# Designing a helical minibinder against a pyridoxamine 5'-phosphate oxidase domain

The surface this binder covers is a stretch of β-strands and the loops beside them, with hydrophobic side chains interspersed among polar and charged ones. It belongs to a putative pyridoxamine 5'-phosphate oxidase domain-containing protein from Candidatus Glassbacteria. The binder, 63 residues long, lays its first helix across the site.

Target sequence: METAKEINAMCKEVLAGAEWASIVTIDRGAPHLVATWGQYVTVYDDKTLLIPAGGYHRTAINLKSNPEMQLFAVSRKVKRPDGSIGQGCLIYGKGAVQTRGKFAGEIKKKYPWARGALVVKVKKVEIQL

Starting binder sequence: SEEEEFMFEVMMVHQKMLATAMGKSPITKKETEEARKVYEKEKGKLSPQEMFQKLYKLLMKNR

Predicted starting complex, target first:
């Protein structure tokens, strides 16, 4: 299994082709799961993802209490080493929903309906599937 | 089918994510094969949501 401490080339390929992504945060020791469209996940740099936050109110609360989060993106367009179709990238990071600042500003330009940006500081990626 | 196998694999990554979030032990190879047997037996009978919940109960209850 391929792993890295930042978003690598394979992870970028999966993110670029992803139909959707799952996001898991921690709510007092229990998991909380939300999703986003793959096209909404912006790679700002190799350690930073930006995602428009339309709602994400529970997610924002969870991240204030415990910033640890996971994002899983899946693409049916990326081939695995054995030639089969479909690849995934599991991203571990620390997140926060920012309603002000440069990241929020960038997201609001692209997605005026967003109240801010879910900013993910990437710690590790694993190529899944 | 290939689509069904892909769905199973994706479900199992999500189970891994949930286990990590709860601070629980990693899902083992044996547990994955047990989950696969349930998936194969119940696919076509359960909705994806019902299947996910069944796999969650199998994997997360008592771990």
């Amino acid at each position: 299994m391929e792993t890295a401490k930042e978003i690598n080339a394979m992870c970028k390929e999966v993110l670029a082709g992803a139909e959707w992504a799952s996001i898991v945060t921690i709510d007092r020791g229990a998991p909380h799961l939300v999703a986003t469209w793959g096209q909404y996940v912006t790679v700002y740099d190799d350690k930073t993802l930006l995602i428009p936050a339309g709602g994400y109110h529970r997610t924002a609360i969870n991240l204030k209490s415990n910033p640890e989060m996971q994002l899983f993106a899946v693409s049916r367009k990326v081939k695995r080493p054995d030639g089969s179709i479909g690849q995934g990238c599991l991203i571990y990071g620390k997140g926060a929903v920012q309603t002000r600042g440069k990241f929020a500003g960038e997201i609001k330009k692209k997605y005026p309906w967003a109240r801010g940006a879910l900013v993910v500081k990437v710690k590790k990626v694993e190529i899944q599937l | 089918s290939e689509e069904e196998e892909f769905m199973f694999e994706v479900m199992m990554v999500h189970q891994k994510m949930l286990a990590t979030a709860m601070g629980k032990s990693p899902i083992t190879k044996k547990e994955t094969e047990e989950a696969r047997k349930v998936y194969e037996k119940e696919k076509g009978k359960l909705s994806p949501q019902e299947m996910f919940q069944k796999l969650y109960k199998l994997l997360m209850k008592n771990r």

All structures and binding outcomes here come from computation, and none has been measured experimentally. Each candidate carries one or more mutations to the template, the best design so far, and is compared with it. Mutations always refer to the binder.

## Candidate 1: A21L

A21L is computed to be strongly unfavorable. The binder's Ala21 rests against Pro31 of the target, and with leucine there the complex cannot be modelled with confidence. The larger side chain probably lacks room.

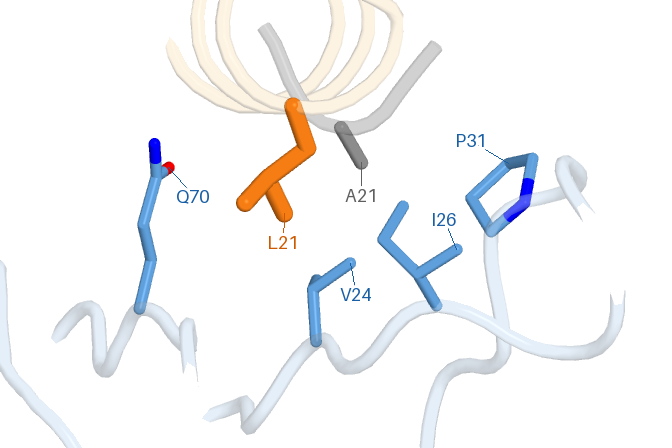
A21L near target Val24, Ile26, Pro31 and Gln70, with the old side chain in gray, the new one in orange and target residues in blue. Here and below, any dashes link polar atoms that lie close in one sampled model; the description keeps to bonds found in a majority of the models.

## Candidate 2: E4A, E9L and E40K

Together, E4A, E9L and E40K give a large predicted loss, leaving no reliable binding mode. In the template, Glu9 forms a salt bridge with target Arg80, while Glu4 and the second helix's Glu40 make no lasting target contact. Leucine cannot supply that bridge, making E9L a plausible cause, though it is not tested alone.

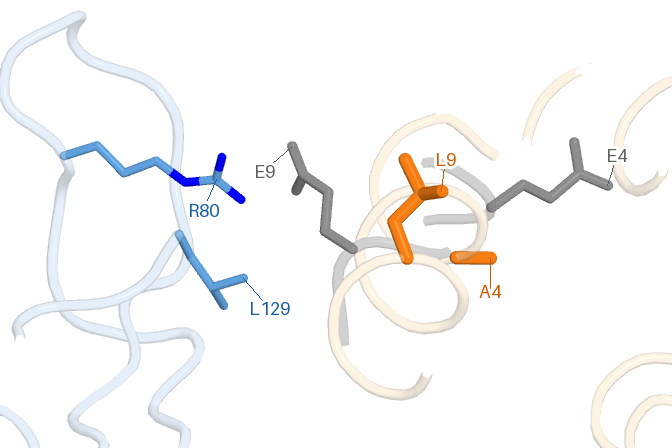
E9L and E4A laid onto the template's pose, with target Arg80 and Leu129.

## Candidate 3: A21G

A21G is predicted to be very damaging, and the binder's placement becomes uncertain. Glycine removes the methyl group that meets target Pro31 and also makes a helix more flexible. Since leucine fares badly too, the position seems to need a side chain, but a small one.

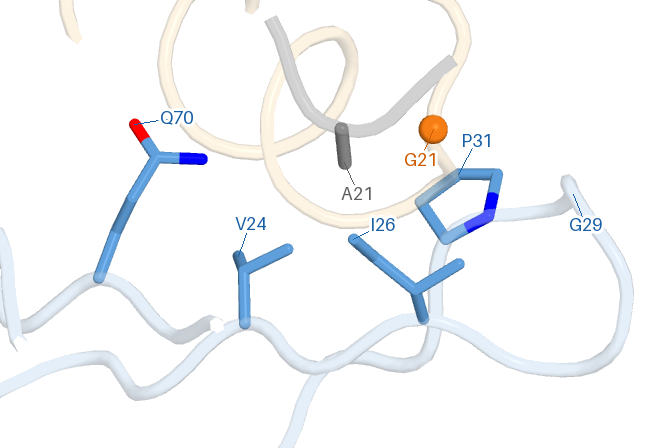
A21G laid onto the template's pose, near target Val24, Ile26, Pro31 and Gln70.

## Candidate 4: M17V

M17V is expected to hurt severely. The binder's Met17 nestles among target Val24, Gln70, Leu71, Phe72 and Leu90, with a backbone hydrogen bond to Gln70. The valine variant has no dependable pose. Valine is hydrophobic but short and β-branched, so it probably cannot fill the space that flexible methionine reaches.

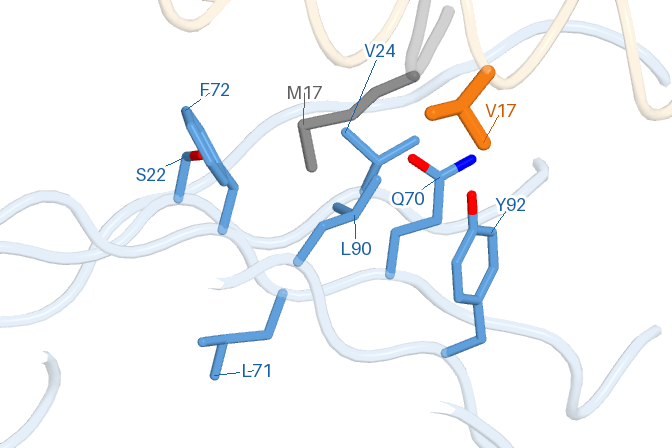
M17V among target Val24, Gln70, Leu71, Phe72 and Leu90.

## Candidate 5: T20N

T20N is predicted to strengthen binding. The binder's Thr20 only leans against target Gln70, whereas Asn20 keeps that contact and hydrogen-bonds to both Gln70 and Tyr92. An amide can donate and accept hydrogen bonds, which likely suits these polar neighbors. The binder's Met17 also gains contact with target Ser22. This candidate becomes the template.

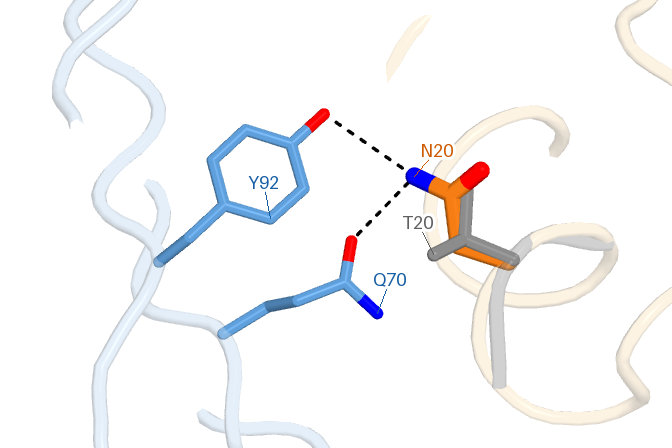
T20N beside target Gln70 and Tyr92.

## Candidate 6: M17T

M17T brings a large predicted loss. The binder's Met17 spans the target from Ser22 and Val24 to Phe72 and Leu90, but threonine yields no trustworthy complex. It shares valine's short, branched shape and adds a hydroxyl, again suggesting a need for nonpolar reach.

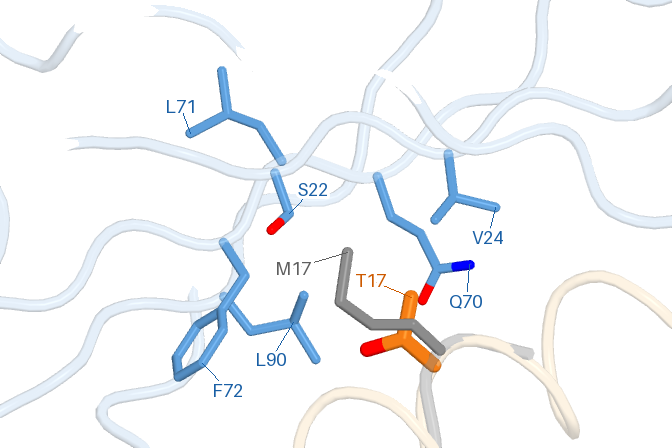
M17T laid onto the template's pose, among target Ser22, Val24, Phe72 and Leu90.

## Candidate 7: V13I, H14Q and N20R

The combination of V13I, H14Q and N20R is computed to be highly unfavorable, with the pose left unresolved. In the template, Val13 touches target Phe72 and Gln128, His14 lies against target Trp20 and Phe72 and hydrogen-bonds to Ser22, and Asn20 bonds to Gln70 and Tyr92. Isoleucine might crowd its site and arginine might overshoot asparagine's partners, but the effects cannot be separated.

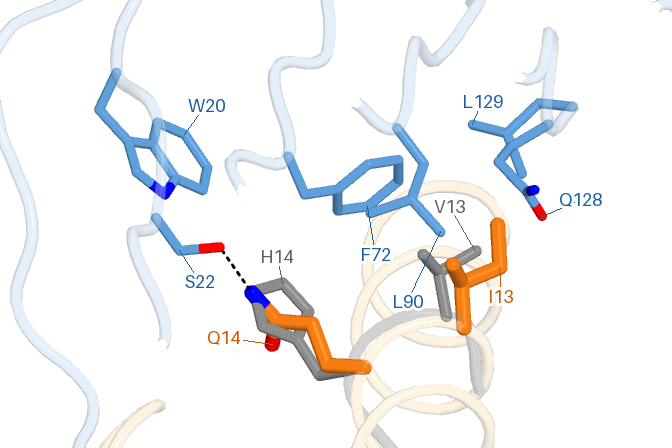
H14Q and V13I near target Trp20, Ser22, Phe72 and Gln128.

## Candidate 8: V13A, K16P and M17K

V13A, K16P and M17K are jointly predicted to weaken binding greatly, and no convincing complex emerges. Alanine offers target Phe72 less surface than valine does. Proline tends to break helices and cannot replace the binder's Lys16, which lies along target Leu90 and forms a salt bridge with Glu126. Lysine at position 17 brings charge to a largely hydrophobic patch. Any of these could be responsible.

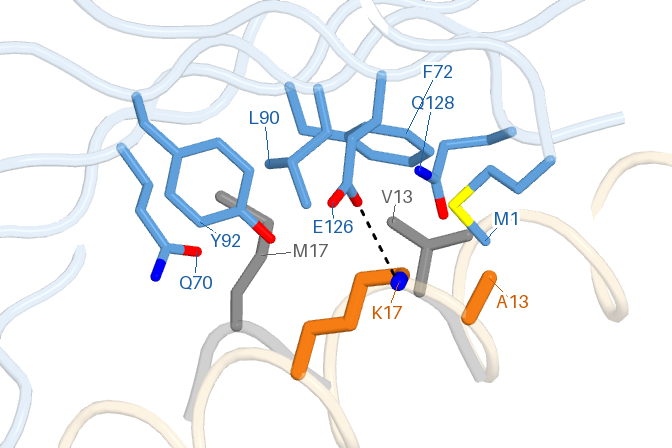
M17K and V13A near target Gln70, Phe72, Leu90 and Gln128.

## Candidate 9: F6L

For F6L, the predicted loss is large. The binder's Phe6 sits among target Val74, Arg76, Gly86 and Leu129. Leucine keeps Arg76 and Gly86 but loses the hydrophobic Val74 and Leu129, and the binder's Met17 loses target Leu71. The broad phenyl ring appears to span a space that leucine cannot.

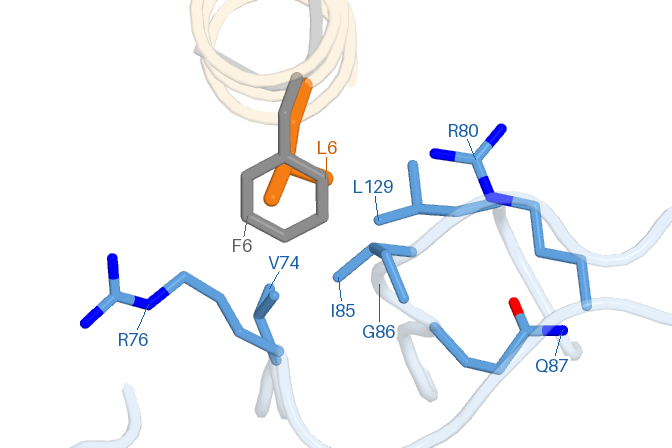
F6L among target Val74, Arg76, Gly86 and Leu129.

## Candidate 10: F6Q

F6Q is also expected to hurt badly, this time leaving the binder without a well-defined position. Glutamine is flexible and polar, presumably a poor substitute for the ring against target Val74 and Leu129.

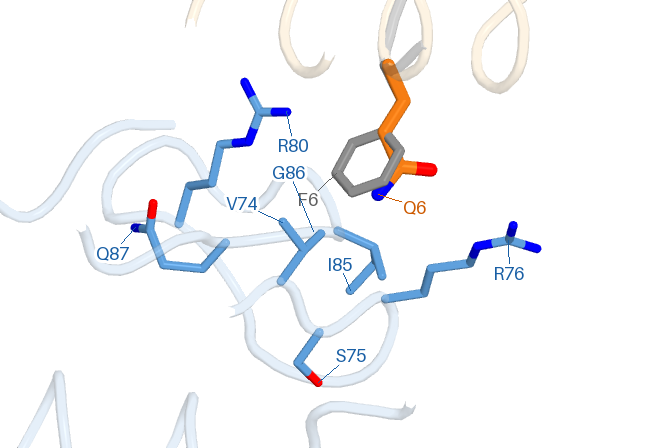
F6Q laid onto the template's pose, near target Val74, Arg76 and Gly86.

## Candidate 11: E4A, H14I and A19L

E4A, H14I and A19L together are predicted to be advantageous. Binder positions 4 and 19 make no persistent target contact before or after. Ile14 gives up histidine's hydrogen bond to target Ser22 and its contact with Trp20, and only grazes Ser22, Leu33 and Phe72.

The contacts do not explain the gain, and no single mutation can be credited, although the histidine's hydrogen bond is evidently dispensable in this setting. All three mutations join Asn20 in the new template.

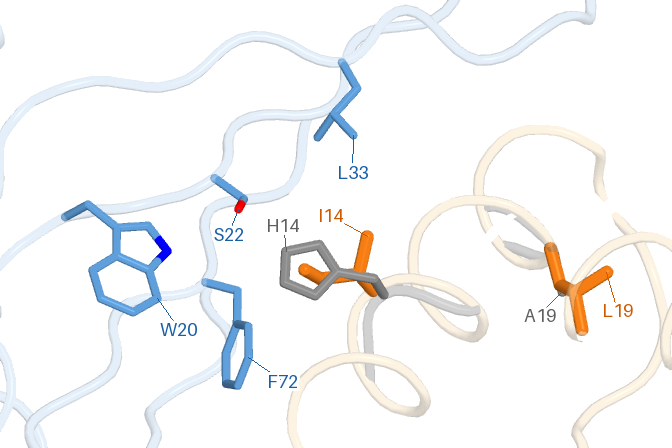
H14I and A19L, with target Trp20, Ser22, Leu33 and Phe72.

## Candidate 12: E2D, V10Y and K16M

With E2D, V10Y and K16M, binding is predicted to weaken sharply. The binder's Val10 touches target Val74, and tyrosine adds contact with Trp20 and Phe72, plus hydrogen bonds to Trp20 and Ser22. However, Met16 loses the salt bridge to target Glu126 and only brushes Leu90 and Gln128, while Asp2 loses a faint contact with target Ser84 and Ile85.

The binder's Met17 also loses target Ser22, and Asn20 fits less closely against Gln70. New contacts at one position need not mean a better interface overall.

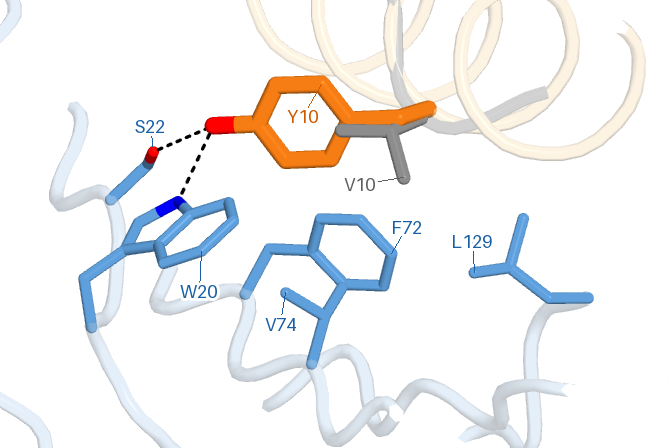
V10Y near target Trp20, Ser22, Phe72 and Val74.

## Candidate 13: K16E

K16E is computed to be unfavorable. Lysine lies along target Leu90 and pairs with Glu126, while glutamate holds no stable contact, probably in part because like charges repel. The binder's Leu18 gains target Val24, but Met17 loses Ser22 and Asn20 loses its hydrogen bond to Tyr92, hinting that the helix shifts.

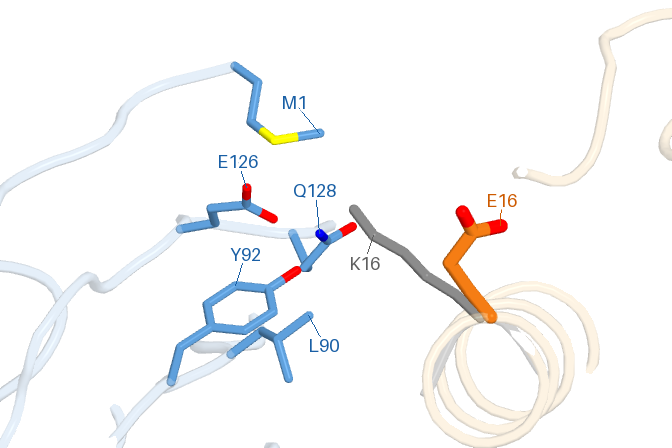
K16E near target Leu90, Tyr92 and Glu126.

## Candidate 14: A21E

A21E is predicted to be severely damaging, and no credible pose remains. Glutamate brings both bulk and charge to where alanine meets target Pro31. The leucine, glycine and glutamate results together suggest a snug site sized for a methyl group.

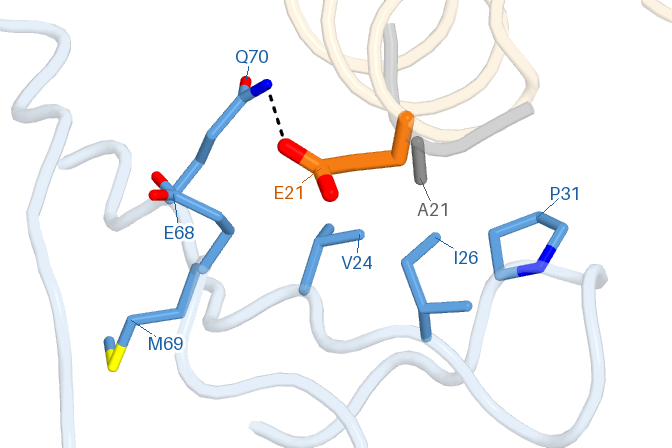
A21E near target Val24, Ile26, Pro31 and Gln70.

## Candidate 15: E2F, E9S and V10A

The set E2F, E9S and V10A gives a predicted loss. The binder's Phe2 lacks glutamate's light touch on target Ser84 and Ile85. Ser9 forfeits the salt bridge to Arg80 and merely skims Leu129, and Ala10 contacts Phe72 instead of Val74. The missing bridge may matter, but its share of the loss is unknown.

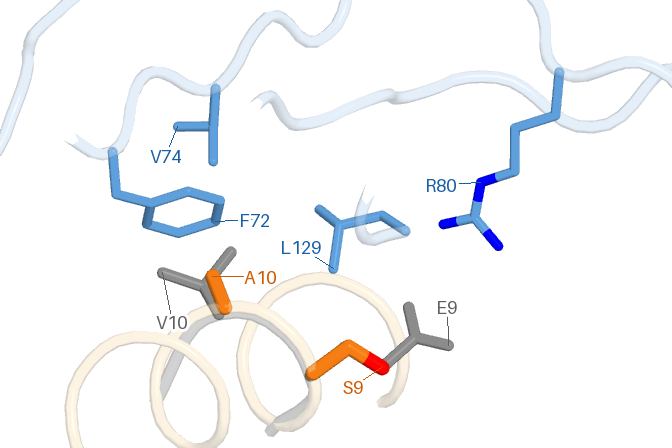
V10A and E9S near target Phe72, Val74, Arg80 and Leu129.

## Candidate 16: F6H

F6H is expected to hurt considerably. Histidine retains contact with target Arg76 but loses Val74, Gly86 and Leu129. Its ring is aromatic, yet smaller and more polar than phenylalanine's. Taken with leucine and glutamine, this suggests that the position needs both size and hydrophobicity.

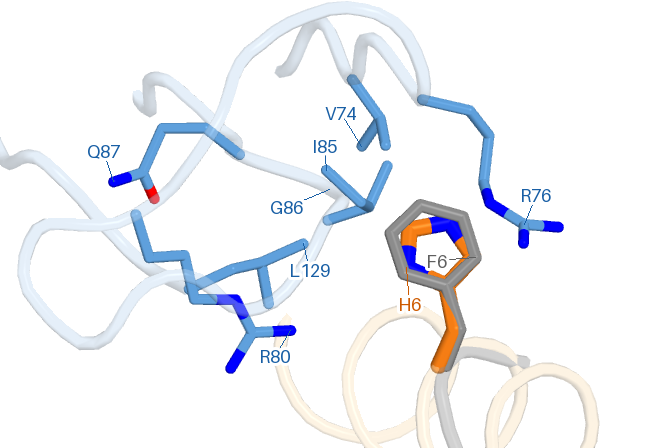
F6H among target Val74, Arg76, Gly86 and Leu129.

## Candidate 17: V13E

A large predicted loss follows from V13E. The binder's Val13 fits against target Phe72 and Gln128, whereas the glutamate variant cannot be placed reliably. Burying a carboxylate against a phenyl ring is likely costly.

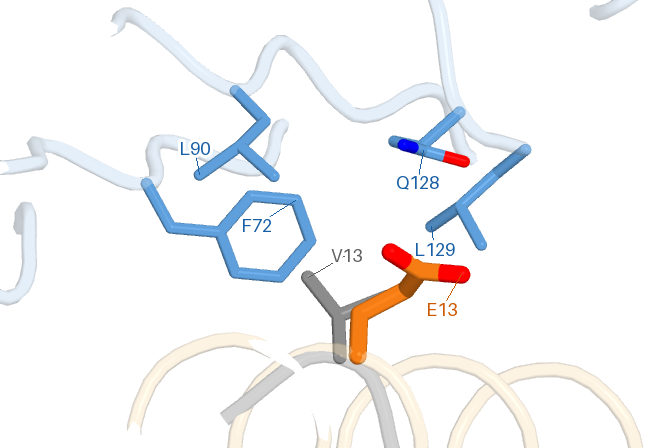
V13E near target Phe72, Leu90, Gln128 and Leu129.

## Candidate 18: E3Y, E9F and M22Y

E3Y, E9F and M22Y are computed to be strongly unfavorable as a group, with no settled binding mode. The template's Glu3 and Glu9 form salt bridges with target Arg76 and Arg80 respectively, and its Met22 touches target Pro31. The aromatic replacements remove both charges and add bulk near the proline, and either change could contribute.

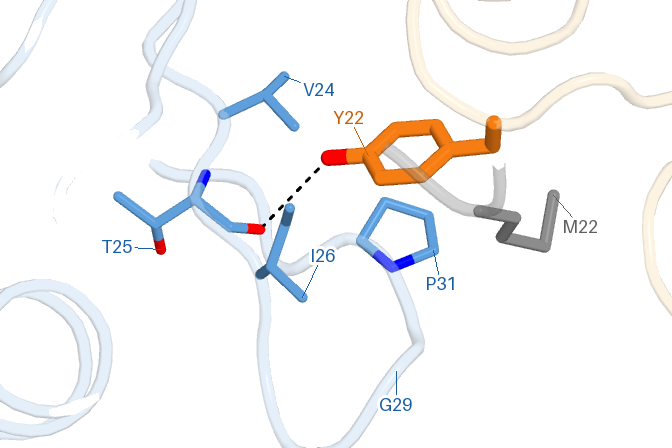
M22Y near target Val24, Ile26, Gly29 and Pro31.

## Candidate 19: E3S

E3S is predicted to weaken binding. Serine, short and uncharged, loses the salt bridge to target Arg76 and finds no consistent replacement contact. As the only mutation here, it supports the inference that this charge pair contributes.

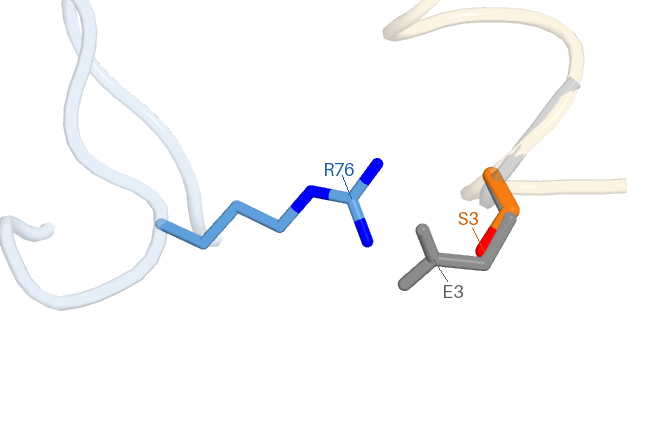
E3S beside target Arg76.

## The final design

The best design is candidate 11, which differs from the start by E4A, H14I, A19L and T20N. Its interface is modelled with confidence, and its predicted gain over the starting binder is large.

Final binder sequence: SEEAEFMFEVMMVIQKMLLNAMGKSPITKKETEEARKVYEKEKGKLSPQEMFQKLYKLLMKNR

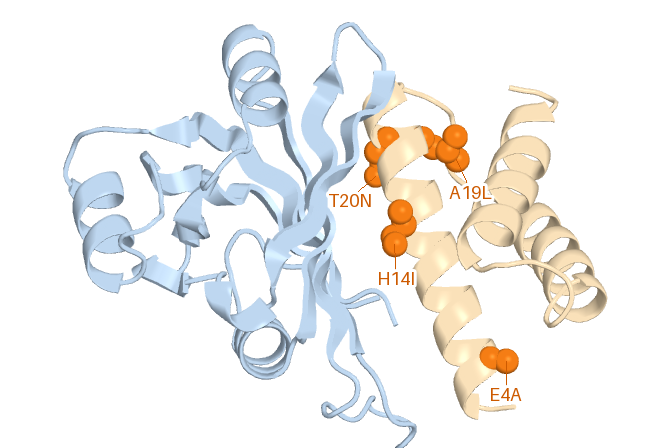
The final complex, with the target in pale blue, the binder in pale orange and the side chains that differ from the start as orange spheres.

## What this target wants from a binder

The predictions favor a helix with closely fitted hydrophobic side chains: phenylalanine at position 6 against target Val74 and Leu129, valine at 13 against Phe72, methionine at 17 among Val24, Phe72 and Leu90, and alanine at 21 against Pro31. The binder's Val10, Leu18 and Met22 add contacts, though none is tested alone.

Around these, the predictions favor complementary polar groups: asparagine at 20 for target Gln70 and Tyr92, lysine at 16 for Glu126, and glutamate at 3 for Arg76. Glutamate at 9, facing Arg80, also looks worth keeping, although it is only changed alongside other mutations. Position 14 can accept isoleucine, at least in the company of Ala4 and Leu19.

The changes to avoid, according to the predictions, are smaller or more polar residues at 6, short branched residues at 17, a negative charge at 13 or 16, loss of the charge at 3, and either enlarging or removing the side chain at 21.